Researcher: What surface does the binder cover on this target, a bacterial 4'-phosphopantetheinyl transferase domain-containing protein?

Modeller: A patch of helices, loops and strands that mixes charged side chains with aromatic ones. All structures and outcomes here are computed; no binder has been made or measured.

Researcher: The target sequence is: MEARWLAMGEDDLPAGERWLAPAEAASLAALRFTKRRTEYLLRRLVAKYAVAAVTGRPTDPAALAGIEIRNAPSGAPYVCVEGTTLGLEVSITDRAGWAVCVARPAGEGAESPVGCDLELVEPRTPGFVLDFLTAAEREHVASRAAGDERDMAANLIWSAKESALKVLRTGLRRDTRSLEVTLTAPRGDGWGELTVGAAEGTVFPGWWRRDGRFVLTVATEVTAVATEPPVALGDPGVLAAAQPRHSWLDRPLQG

The starting minibinder, 82 residues long, is: LREEFLDFMDELQENPEDFDSIFESFISLYSQKEIEQIIQYLFEYAKSHPRDKIVEDVFDAFVEKFPELFAEKNISDFYFGY

The first step is E72Y, in the binder's fifth helix. What happens?

Modeller: Predicted affinity falls. E72 has no steady contact with the target, and the tyrosine variant cannot be placed with confidence, so the contacts leave the loss unexplained.

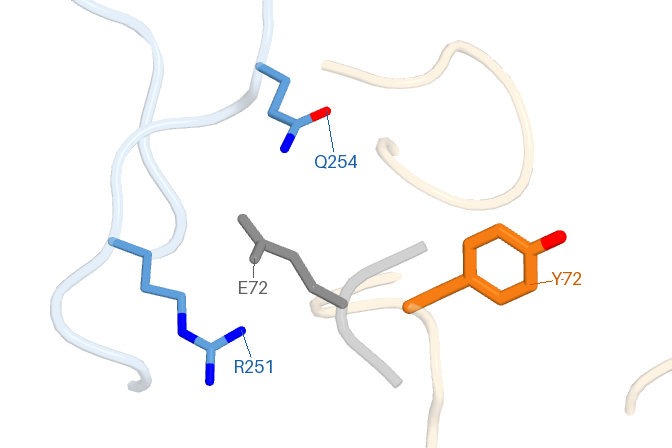
E72Y laid onto the earlier pose near target R251 and Q254, with the old side chain gray, the new orange and target residues blue. In every panel, a dashed line is a polar contact in that particular model; the discussion ignores those that don't recur across predictions.

Researcher: What about K65M, in the fourth helix?

Modeller: Computed binding goes up sharply, making this the current lead. Both side chains rest on target F33, but uncharged methionine probably suits the aromatic ring better. Binder K53 also no longer sits near the like-charged target K35.

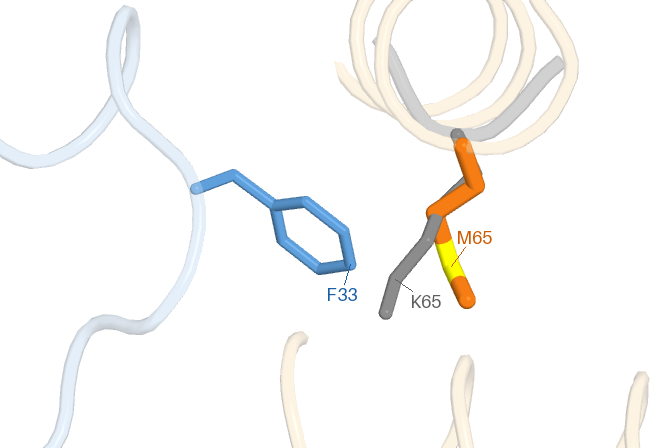
K65M with target F33.

Researcher: And E24L, in the second helix?

Modeller: It ranks about the same, so E24 stays. Glutamate lies against target R32 and forms a salt bridge with it. Leucine gives up the bridge but packs on both R32 and F33, which may compensate.

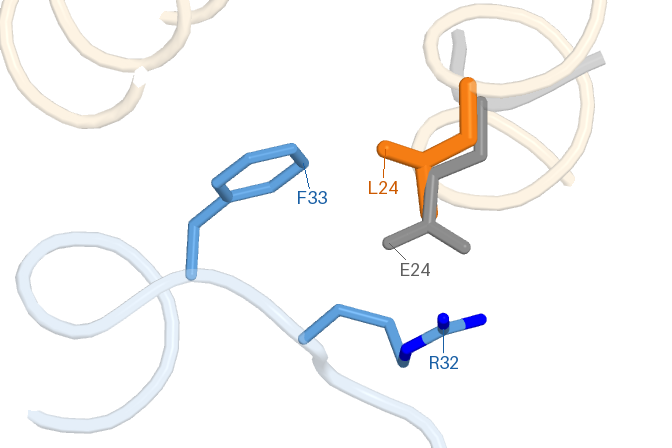
E24L with target R32 and F33.

Researcher: How does E24Q do at that position?

Modeller: It is a poorer predicted binder. Glutamine loses the salt bridge and only grazes target R32 and F33. The position seems to need either a charge pair or good nonpolar packing, and glutamine supplies neither.

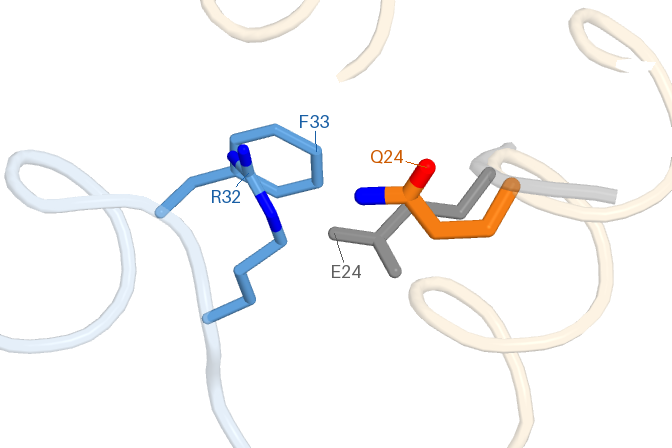
E24Q with target R32 and F33.

Researcher: Next is Y82A, at the binder's C-terminus.

Modeller: Predicted affinity is essentially unchanged, and the current lead stands. Tyrosine merely brushes target T125 and F128, so there is apparently little to lose when alanine drops those contacts.

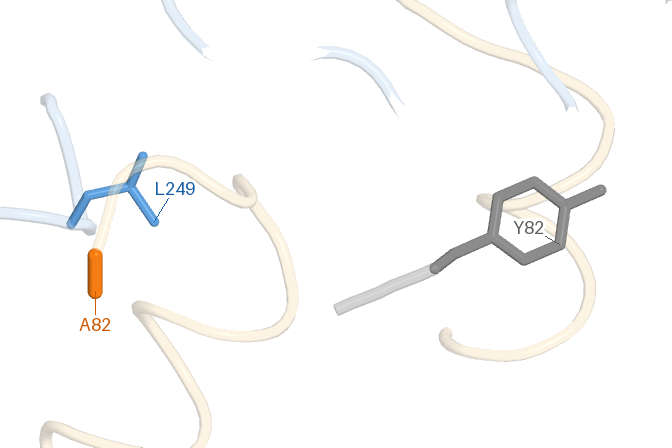
Y82A with target L249, the old binder laid onto the new pose.

Researcher: What does F19W/E24Q do, both in the second helix?

Modeller: The pair underperforms in silico. Tryptophan sits against target F33 and R36, as phenylalanine does, while Q24 again loses the bridge to R32. Binder D20 also slips off target F33, and binder P50 off target W158. Since E24Q ranks worse alone, tryptophan's own effect is unclear.

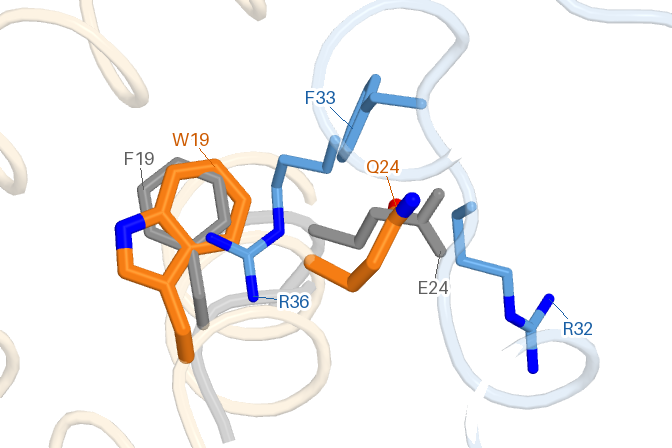
F19W/E24Q with target R32, F33 and R36.

Researcher: And P16Q/A61Y, in a loop and the fourth helix?

Modeller: It ranks far worse, with no reliable pose. P16 has no lasting target contact, whereas A61 lies against target F33, where a tyrosine may not fit. Losing the proline could also alter the loop, so neither change can be singled out.

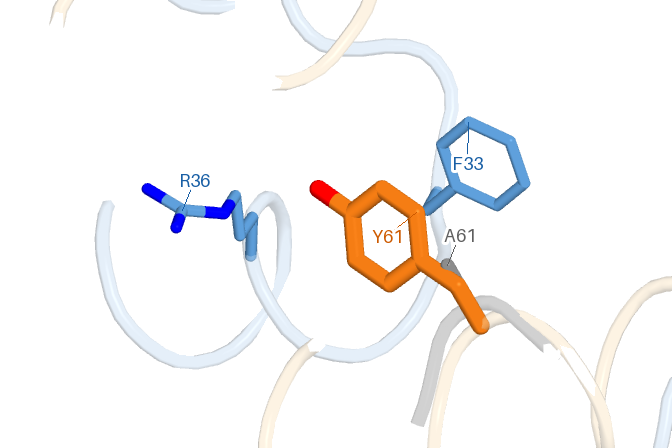
A61Y with target F33 and R36.

Researcher: What comes of D20N/E24P?

Modeller: Computed binding goes down steeply, and the pose is uncertain. Binder D20 packs on target L31, R32 and F33, hydrogen-bonds to the R32 backbone and pairs with R36, while binder E24 pairs with R32. The changes remove both negative charges, and proline may distort the helix too.

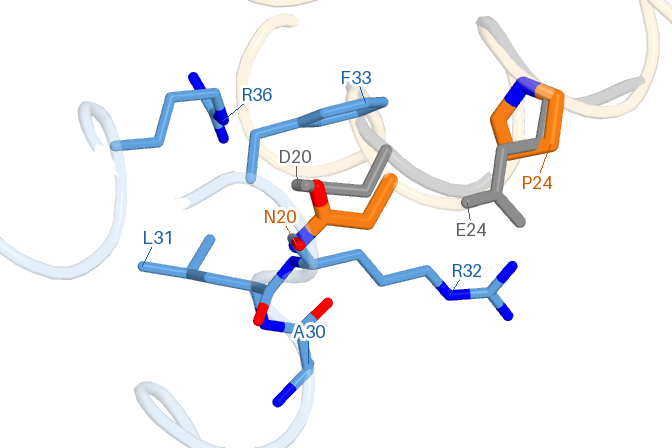
D20N/E24P laid onto the earlier pose, with target A30, L31, R32, F33 and R36.

Researcher: How about D60A, in the fourth helix?

Modeller: Predicted affinity rises, and this becomes the current lead. Aspartate forms a salt bridge with target K35 but sits near the negative target E39. Alanine still touches K35 and adds target W248, while binder D57 takes up a bridge to K35. Relieving the repulsion and adding nonpolar contact plausibly outweigh two costs: binder K53 is near K35 again, and binder E64 stops packing on target T34.

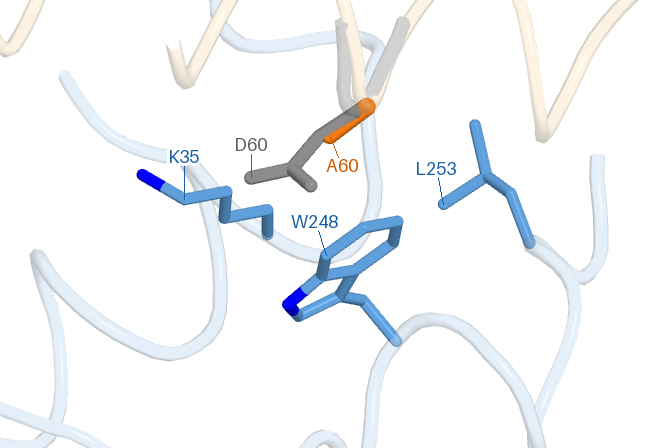
D60A with target K35, W248 and L253.

Researcher: And E64F, one turn along that helix?

Modeller: This is a much poorer predicted binder. Glutamate hydrogen-bonds to target T34, including its backbone, and packs on target F33 and L253. Phenylalanine keeps only F33, and its ring cannot replace those hydrogen bonds, which is the likely cause. Binder D20 also loses target L31, and binder V63 loses target W248.

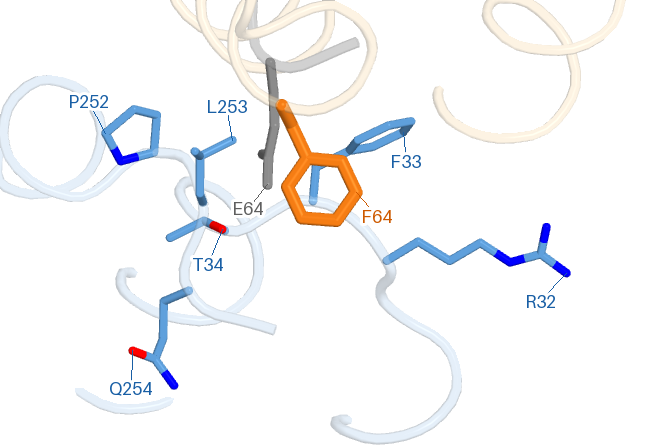
E64F with target R32, F33, T34, P252, L253 and Q254.

Researcher: The next step is D20E/F80Q, in the second helix and the C-terminal loop.

Modeller: It outperforms the current lead in silico and replaces it. The longer E20 keeps aspartate's contacts and now packs on target R36 as well as pairing with it. Q80 gives up phenylalanine's contact with target H246 and just skims P123, while binder V63 gains target L249. Glutamate's reach may help, but the changes come together, so the credit is uncertain.

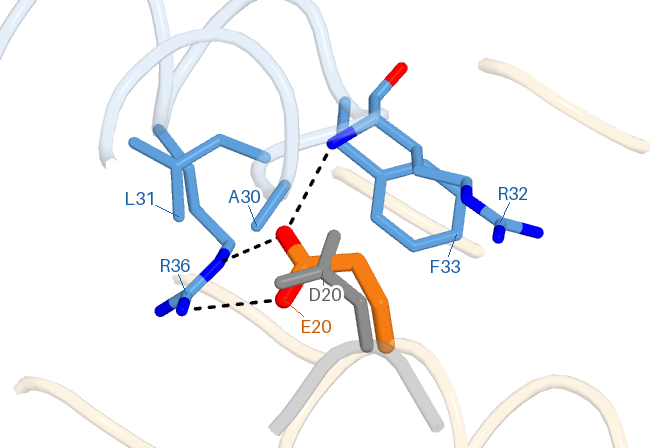
D20E with target A30, L31, R32, F33 and R36.

Researcher: What about S76K, in the fifth helix?

Modeller: Computed binding holds level, so S76 stays. Neither serine nor lysine makes a steady contact with the target. Binder I75 picks up target L253, with no evident benefit.

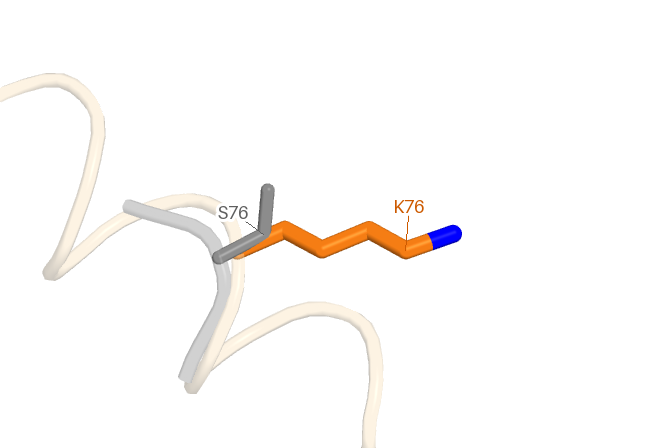
S76K, with no target residue close enough to be drawn.

Researcher: And D52N, in the loop before the fourth helix?

Modeller: It ranks much like the current lead and is not kept. Although D52 pairs with target R173 in the starting model, neither it nor asparagine has a steady partner here, so the charge seems dispensable. Binder V63 loses target L249 at no apparent cost.

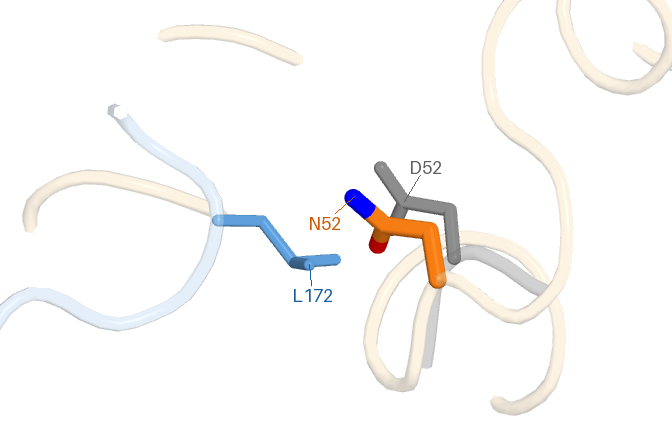
D52N with target L172.

Researcher: How does E4Q/E20D fare?

Modeller: Predicted affinity falls. Position 4, in the first helix, makes no stable target contact either way. Aspartate at 20 keeps the bridge to target R36 but no longer packs on it. That fits a preference for the longer glutamate, though E4Q may contribute.

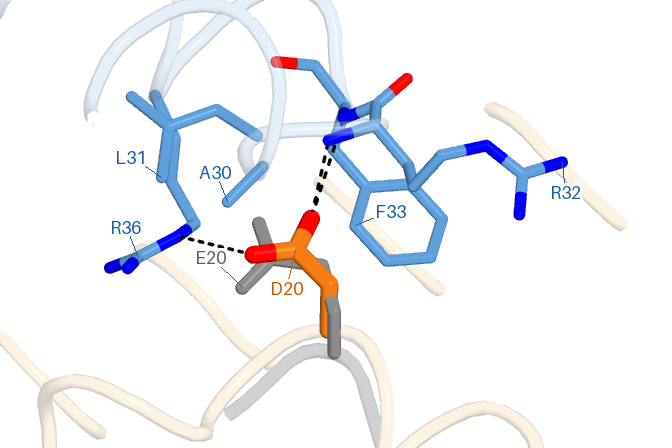
E20D with target A30, L31, R32, F33 and R36.

Researcher: What about E56A/E64D, both in the fourth helix?

Modeller: The variant underperforms badly in silico, and no trustworthy pose emerges. Alanine cannot keep the salt bridge from binder E56 to target R95, and aspartate may be too short for the hydrogen bonds E64 makes with target T34. Either change, or both, could be responsible.

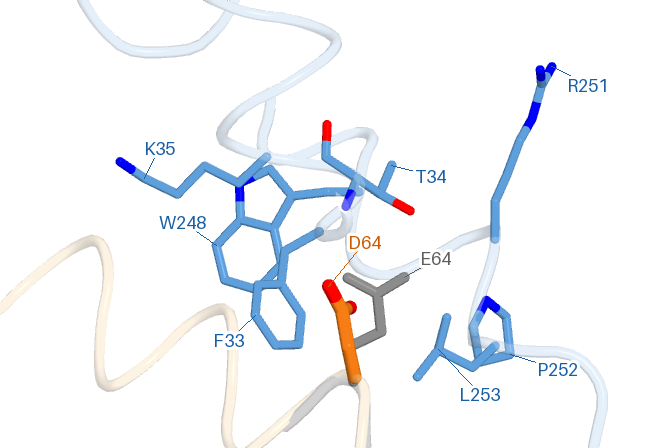
E64D laid onto the earlier pose, with target F33, T34, K35, W248, R251, P252 and L253.

Researcher: And F19Y/V63I, in the second and fourth helices?

Modeller: It ranks far worse. Tyrosine keeps phenylalanine's contacts with target F33 and R36, but binder E20 stops packing on R36. Valine touches target W248 and L249, isoleucine only L249. The added bulk may disturb the fit, though these modest shifts do not fully explain so large a drop.

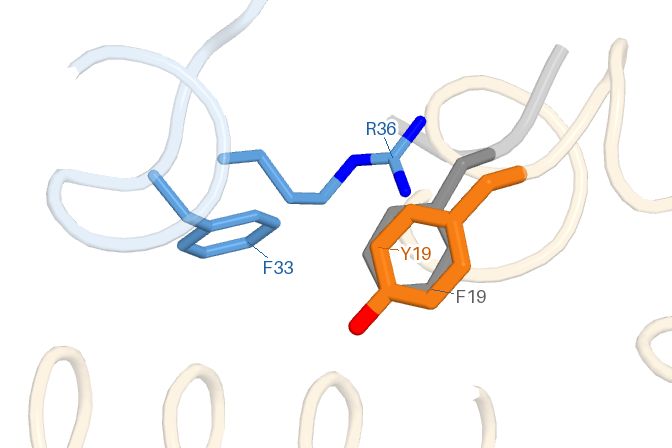
F19Y with target F33 and R36.

Researcher: Which design is best overall?

Modeller: The one carrying D20E/D60A/K65M/F80Q, a far better predicted binder than the start, with a confidently modelled interface. Its sequence is: LREEFLDFMDELQENPEDFESIFESFISLYSQKEIEQIIQYLFEYAKSHPRDKIVEDVFAAFVEMFPELFAEKNISDFYQGY

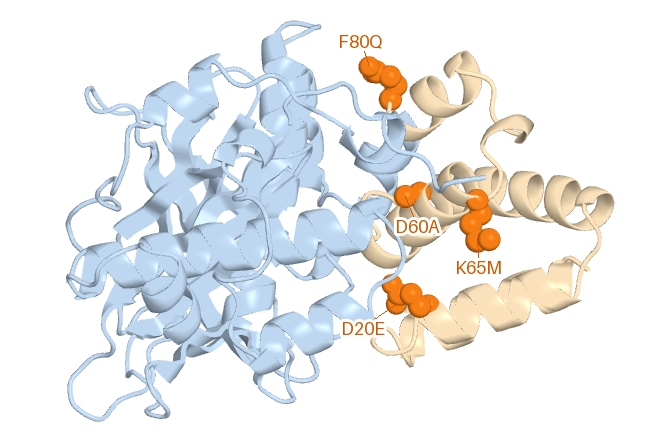
The final complex, target pale blue and binder pale orange, with side chains that differ from the start as orange spheres.

Researcher: So what does this target want from a binder?

Modeller: The predictions favor nonpolar side chains around target F33: binder F19, F23, a small A61 and methionine rather than lysine at 65. They also favor acids facing the basic residues, with binder E20 and D57 at target R36, E24 at R32 and E56 at R95, although leucine serves about as well at 24. Binder E64 supplies the hydrogen bonds to target T34. At 60, near target E39, alanine is preferred to aspartate, and it joins binder V63, I75 and Y79 over target W248 and L249. Binder P50 covers target F128 and F132, and binder R51 pairs with target E119 and E122, though no step probes either.

The predictions argue against glutamine at 24, phenylalanine at 64 and tyrosine at 72. On evidence from paired changes only, they also counsel against added bulk at 19, 61 or 63, proline at 24, and removing or shortening the acids at 20, 56 and 64.